Side-chain swaps in a minibinder against a Sulfuricurvum glycosyltransferase

The surface covered by the binder took in two strands of the target, the helices beside them and several connecting loops, a mixture of exposed backbone, hydrophobic side chains and scattered charges. It belonged to a glycosyltransferase family A protein from Sulfuricurvum sp., possibly a single domain of it. All structures and binding changes here came from computation, and none was observed experimentally.

Target sequence: MTATALATVGIALYNHENYIKECIESIVNQTYDNLEIIVIDDGSKDQSYAVAKSVLEAQNRRPYQIITRPNRGMCNTLNEISDLSSGKYISFIGSDDFWHPEKIAKQVEYLEAHPEVALVHSNS

Starting binder, 85 residues: EEKFKVRLIVYPRYKKGGRKMSANVMVRREGFTMTKKEAKELIKEIIEAFKDADELIINIRFLDDPDGISFQYDSSKGELKEVKQ

Structure prediction before any mutation:
Amino acid sequence: MTATALATVGIALYNHENYIKECIESIVNQTYDNLEIIVIDDGSKDQSYAVAKSVLEAQNRRPYQIITRPNRGMCNTLNEISDLSSGKYISFIGSDDFWHPEKIAKQVEYLEAHPEVALVHSNS
Amino acid sequence: EEKFKVRLIVYPRYKKGGRKMSANVMVRREGFTMTKKEAKELIKEIIEAFKDADELIINIRFLDDPDGISFQYDSSKGELKEVKQ
């Protein structure tokens, strides 16, 4: 386990009240240990923020930040998340999606083995 | 040309079967320096690498640039913009 490398997962949340719980749970349940979660709710008009906040408060495995504010758009939201992040590595997940449990661990393993590589990706 | 420390964001999204697959991208946050010319070239390479994505957002911020410039690309608008701050 490479517990020394912090990975950040960022979520730009907008109007996904029916999906965000599963999304966040898939991140909380990643096999990789040293992981922080940052959520910015970009001015949702549904229960997205309340649901996301409830899911994060119900767990104590992952340090997290969650913020809500008026809509500023996807690009600004991603930049704000990046500014809040502390990870050596960062990934963004769609608030209506979820990841396989080993996704973060595999990508960190690859990047740690290849210090010259700036990013890793896969179609899934 | 002057090299800057940069922060890179790459966020591709795919629609498959009516559902978007999230970005399966992990980016190293540290250790990047490049000129503004090299950053534009990297953006072109990323656009080509993710040409099959339904949406793509790229941002490169120059962390130690006194002008506070970022390069932003949003595939929905199809153009590269320079943004202050």

The binder's second strand paired with target backbone at I90, A118, V120 and S122, while its first and fourth strands faced the target helix running through M74 and D83. Each candidate was built from, and compared with, the baseline, the best design up to that point.

Checked in silico, R29->K looked like an upgrade. In a binder loop, arginine had hydrogen-bonded to target S85 and the K88 backbone while resting against S85, G87 and I90. Lysine kept the charge and those bonds, but of the packing retained only I90. Elsewhere, binder D74 gained contact with target C75, and binder N59 lost its bond to target N79. The contacts did not clearly explain the gain. This candidate became the baseline.

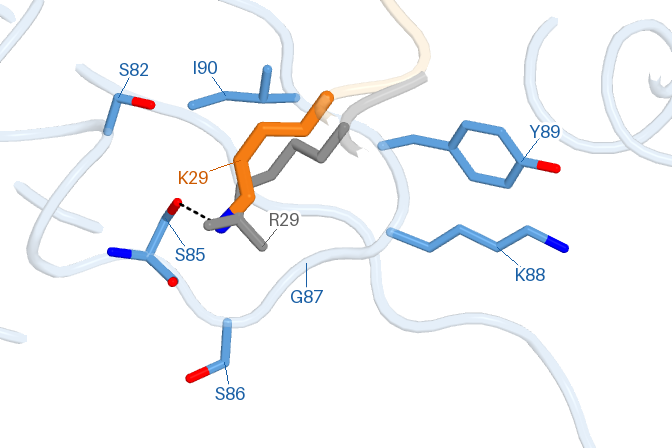
R29->K near target S85, K88 and I90, with the old side chain in gray, the new one in orange and target residues in blue. These views use one predicted model apiece and draw its polar contacts as dashes; the discussion ignores those that don't recur across predictions.

The predicted effect of I9->V with N24->G, judged against the baseline, was neutral. On the binder's first strand, the smaller valine still reached target L78 and F92 but no longer N79 or S82. On the second, glycine only grazed the site where asparagine had lain against target W99 and K103 and bonded through its backbone to Q107 and S122. The lost contacts carried no evident cost, and the baseline stayed.

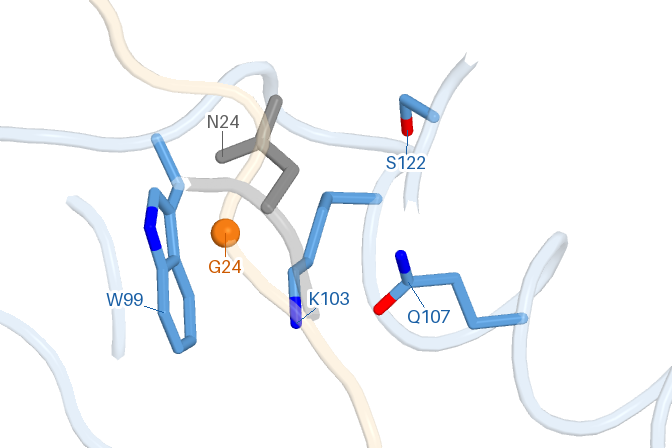
N24->G beside target W99, K103, Q107 and S122.

Set against the baseline, N24->G alone was predicted to bind about the same. Packing with target W99 and K103 disappeared, but this time the backbone bonds to Q107 and S122 survived. Such bonds need no side chain, which may be why glycine was tolerated. The swap was not kept.

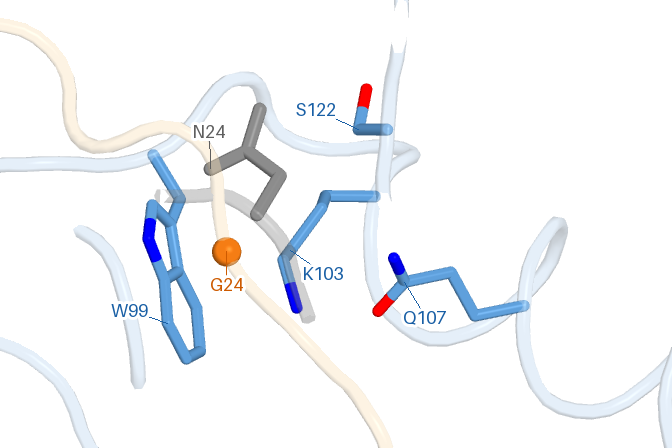
N24->G with target W99, K103, Q107 and S122 around it.

After Y11->M, the binder showed a loss in computed affinity. The first-strand tyrosine had nestled among target M74, L78 and F92 and hydrogen-bonded to the G94 backbone. Methionine held L78 and F92 and added I93, but lost M74 and the bond. Hydrophobic bulk alone apparently could not replace a ring tipped with a hydroxyl, and the candidate was dropped.

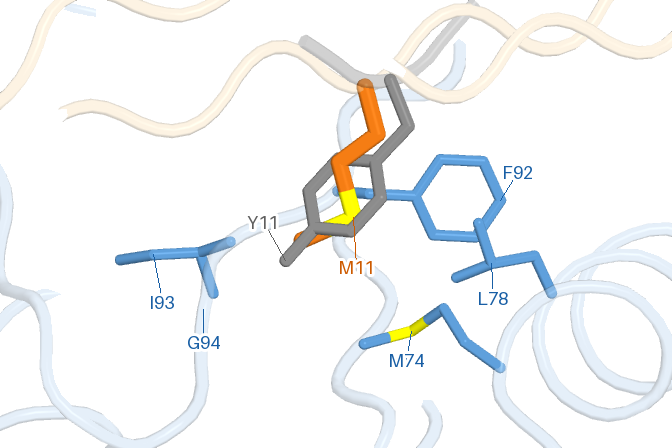
Y11->M among target M74, L78, F92, I93 and G94.

For this binder, I46->L with R61->Y hindered predicted binding. In the binder's helix, leucine scarcely reached target L119, which isoleucine had pressed against. On the fourth strand, tyrosine exchanged arginine's salt bridge to target D83 for packing and a hydrogen bond with N79. The lost charge pair was a plausible cause, though the swaps could not be separated. Neither was kept.

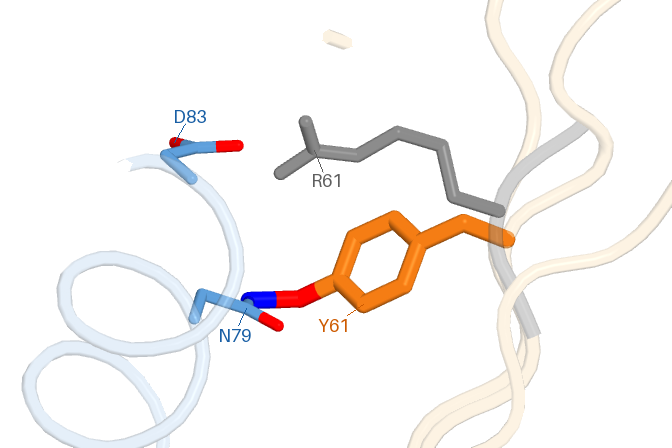
R61->Y near target N79 and D83.

Under M26->L with R28->M, both on the second strand, modelled affinity moved downward. Leucine kept much of methionine's hydrophobic site, losing target I104 while adding I90 and S91. Binder R28 had hydrogen-bonded to target Y89 and the backbone of L111, H114, P115 and V117; methionine retained only Y89 packing and the backbone pairing with A118. Its side chain cannot donate hydrogen bonds, a likely cost, though leucine may have shared the blame. The baseline stood.

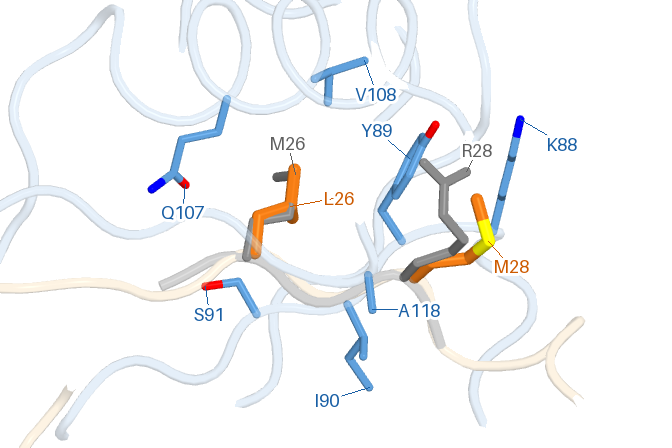
M26->L and R28->M near target Y89, I90, S91, Q107, V108 and A118.

Y11->Q looked like a downgrade in silico. Glutamine still touched target L78 and F92 but, like methionine, lost M74 and the bond to the G94 backbone. With both a polar and a nonpolar replacement falling short, the site seemed to prefer tyrosine's combination of ring and hydroxyl. Tyrosine stayed.

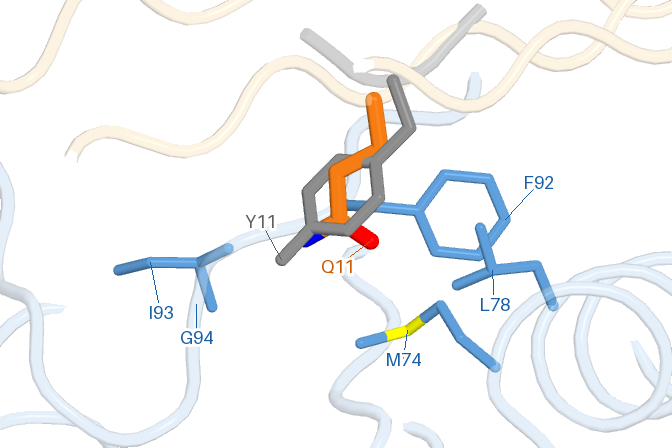
Y11->Q among target M74, L78, F92, I93 and G94.

The effect of R19->S on computed binding was neutral. This binder loop arginine had touched target Y19 and hydrogen-bonded to the D96 backbone, whereas serine made no lasting contact. Those peripheral interactions presumably contributed little, and the baseline was unchanged.

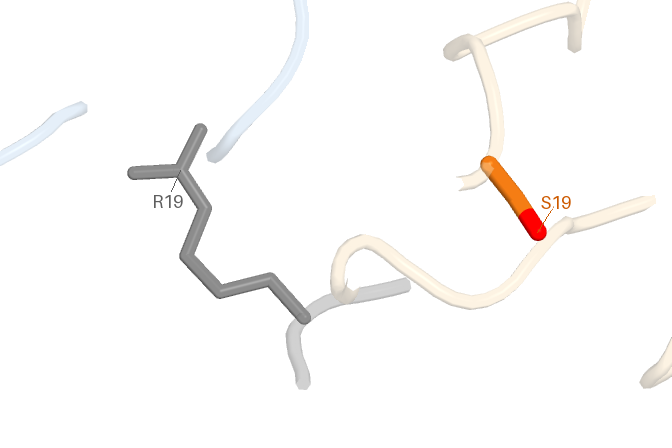
R19->S, with the old binder overlaid on the new pose and no target residue near enough to draw.

Compared with the baseline, the R61->D variant was predicted to bind far more weakly. The salt bridge to target D83 vanished, and aspartate merely brushed N79. Binder I9 also lost target S82, and binder K29 lost target I90. Placing a negative charge near D83 probably added repulsion to the loss of attraction. The candidate was discarded.

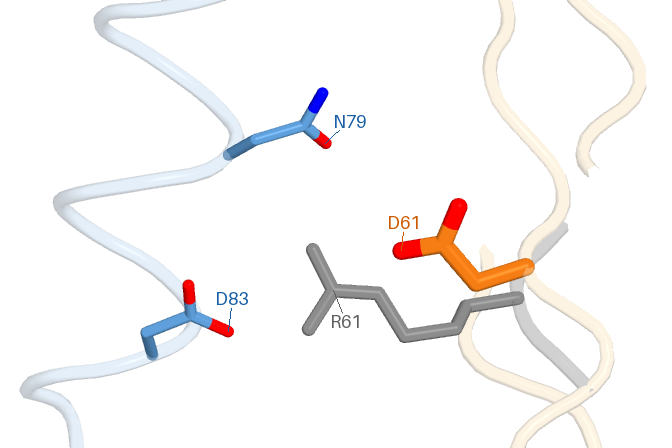
R61->D near target N79 and D83.

After R7->Y, expected affinity fell below the baseline. On the first strand, arginine had lain against target S82 and formed its own salt bridge with D83; tyrosine hardly reached either. An uncharged ring evidently suited this acidic spot poorly, even with binder R61 still present. Arginine was retained.

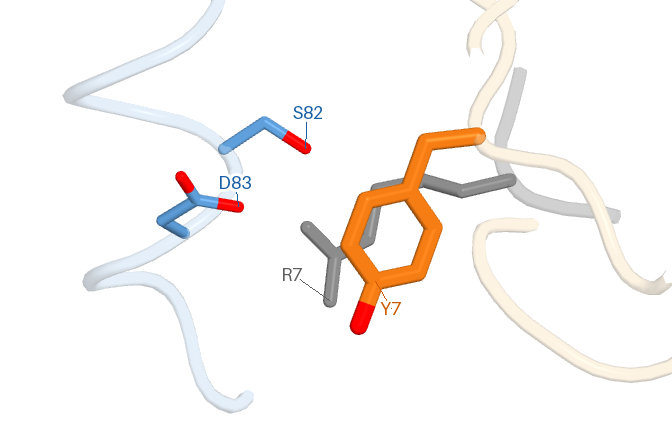
R7->Y beside target S82 and D83.

M26->R with R28->Y hindered modelled binding severely. Binder M26 had sat among target Y89, I104, Q107, V108 and L111, and arginine, probably ill suited to so greasy a site, left it. Tyrosine made none of binder R28's hydrogen bonds. Both positions also lost their backbone pairing, with target V120 and A118 respectively, suggesting that the strand had come loose. Neither swap could be blamed alone, and both were dropped.

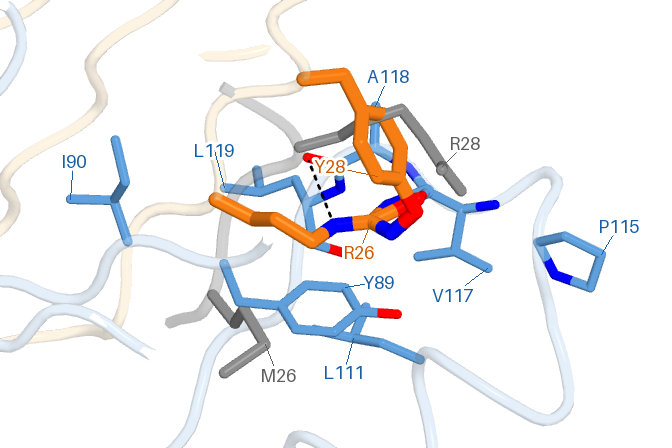
M26->R and R28->Y near target Y89, I90, L111, P115, A118 and L119, with the old binder overlaid on the new pose.

Under Y11->W with F50->T, predicted affinity declined. Tryptophan covered target M74, L78, F92, I93 and G94, but bonded to the backbone of F92 instead of G94. In the binder's helix, threonine lost phenylalanine's contact with target H121. Either the shifted bond or the missing helix contact could have outweighed the broader packing. The baseline remained.

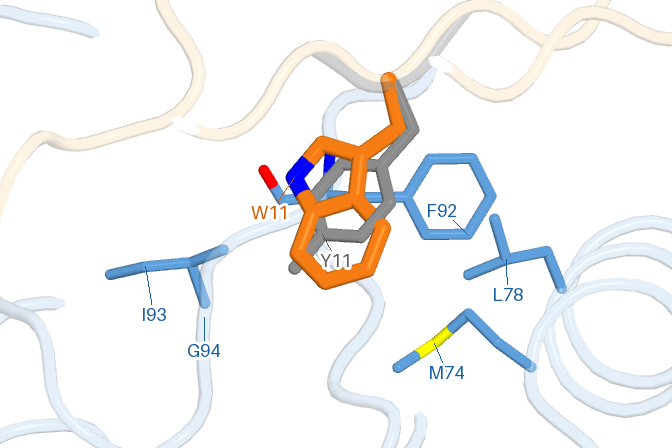
Y11->W among target M74, L78, F92, I93 and G94.

Checked computationally, V25->T with Q72->E looked like an upgrade. On the second strand, threonine kept valine's backbone bond to target S91, rested against L119 and turned a packing contact with H121 into a hydrogen bond. Its valine-like shape with an added hydroxyl plausibly suited these mixed neighbours. On the fifth strand, glutamate lay against target C75, where glutamine had only skimmed N79. The credit could not be divided, and both swaps entered the new baseline.

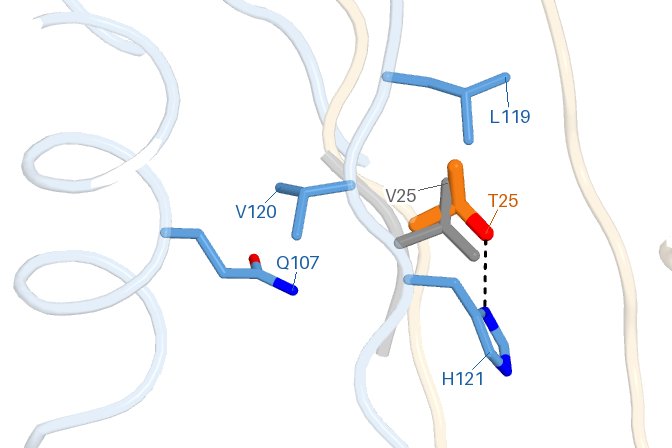
V25->T near target Q107, L119, V120 and H121.

The modelled effect of G31->K, judged against this new baseline, was neutral. The binder's loop glycine had no persistent target contact, and lysine only grazed target P115. The added charge seemed to find no partner, and it was not carried forward.

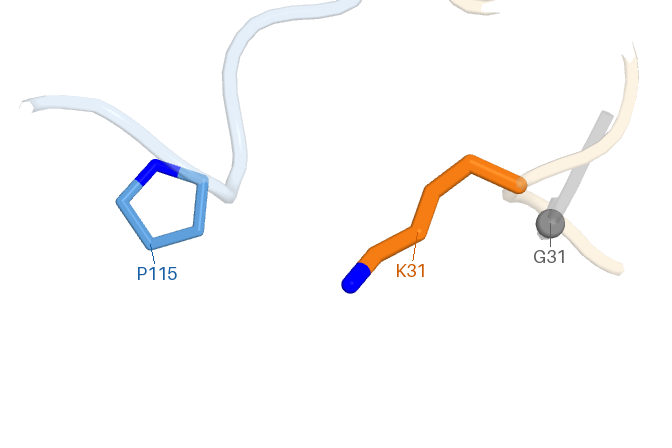
G31->K near target P115.

The R61->I variant, in turn, was predicted to bind more weakly than the baseline. Isoleucine lost the salt bridge to target D83 and found no steady replacement, while binder R7 lost its hydrogen bonds to target N79 and S82. This fitted the tyrosine and aspartate results: removing the positive charge appeared costly, and reversing it costlier. R61 stayed.

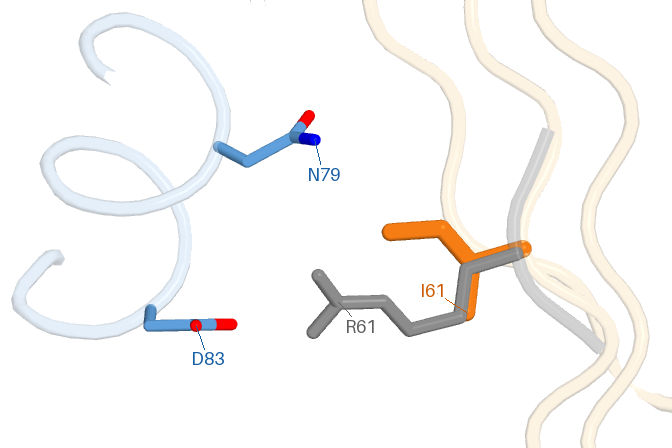
R61->I near target N79 and D83.

After V10->P, the binder showed a loss in predicted affinity. The first-strand valine had leaned on target L119, which proline scarcely met. Its binder neighbours changed too, I9 losing target S82 and Y11 its bond to target G94. Proline lacks a backbone NH and may have distorted the strand. The swap was set aside.

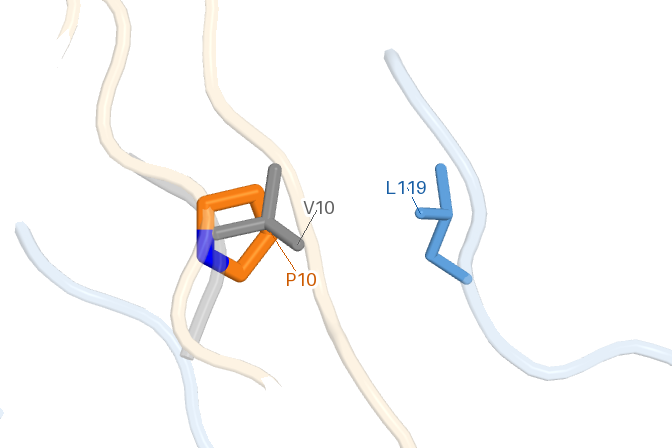
V10->P beside target L119.

For this binder, E2->K with R28->P hindered computed binding. Binder position 2, in a loop, made no stable target contact with either residue. Proline still touched target Y89 and A118 but lost all of arginine's hydrogen bonds, including the backbone pairing with A118. That made proline the likelier cause, although it was not tested alone. The baseline held.

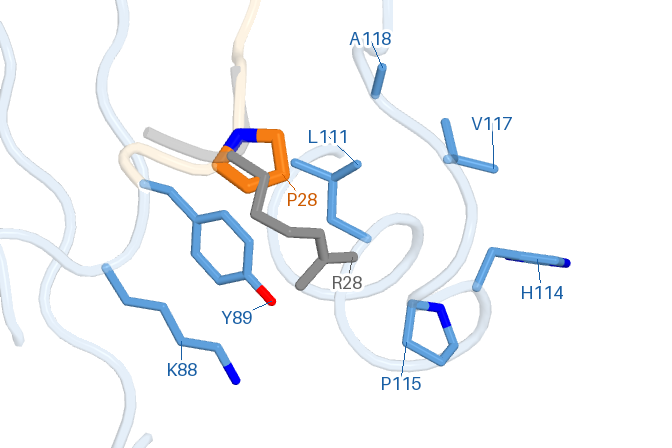
R28->P near target Y89, L111, H114, P115, V117 and A118.

Under N24->G with R28->P, modelled affinity moved sharply downward. Proline again gave up arginine's bonds. Glycine kept backbone bonds to target H121 and S122 and added one to Q107, but lost W99 and K103 packing and the side-chain bonds to S91 and Q107 that asparagine made in this baseline. N24->G had been neutral earlier, so those newer bonds may have mattered, or the strand may have coped badly with disruption at both ends. Neither swap was kept.

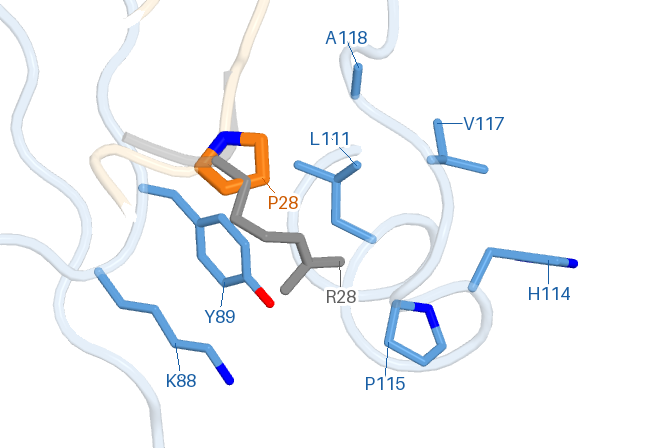
R28->P, from the candidate that also carried N24->G, near target Y89, L111, H114, P115, V117 and A118.

The best design overall carried R29->K, V25->T and Q72->E. It was predicted to bind better than the start, with a confidently modelled interface.

Final binder: EEKFKVRLIVYPRYKKGGRKMSANTMVRKEGFTMTKKEAKELIKEIIEAFKDADELIINIRFLDDPDGISFEYDSSKGELKEVKQ

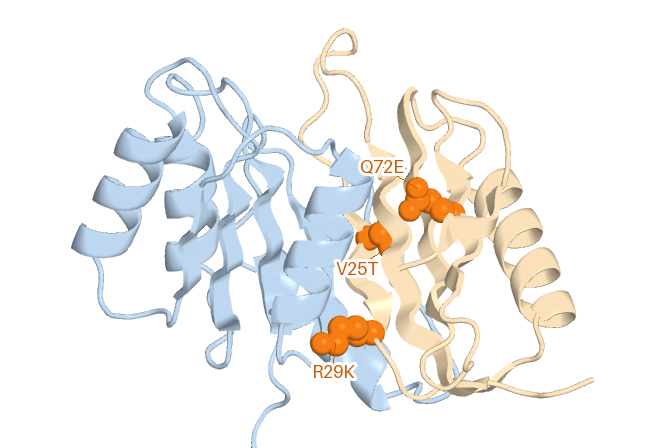
The whole final complex, with the target in pale blue, the binder in pale orange and side chains that differ from the start as orange spheres.

Taken together, the predictions favored a binder whose second strand stayed paired with the target backbone. Along that strand they favored hydrophobic M26 for the site around target Y89, I104, V108 and L111, and R28 to donate hydrogen bonds to the backbone from target L111 to V117, though both were only changed in paired swaps. Target D83 called for positive charge at binder positions 7 and 61. The patch of target M74, L78 and F92 was best served by binder Y11, which also reached G94. Lysine was preferred at binder position 29, and T25, facing target L119 and H121, was favored together with E72.

Binder positions 19 and 31 appeared tolerant, as did 9 and 24 on an earlier baseline. The predictions argued against proline in the contacting strands, against removing the arginines facing target D83 and especially placing an acid at binder position 61, and against combining a charge at position 26 with the loss of R28.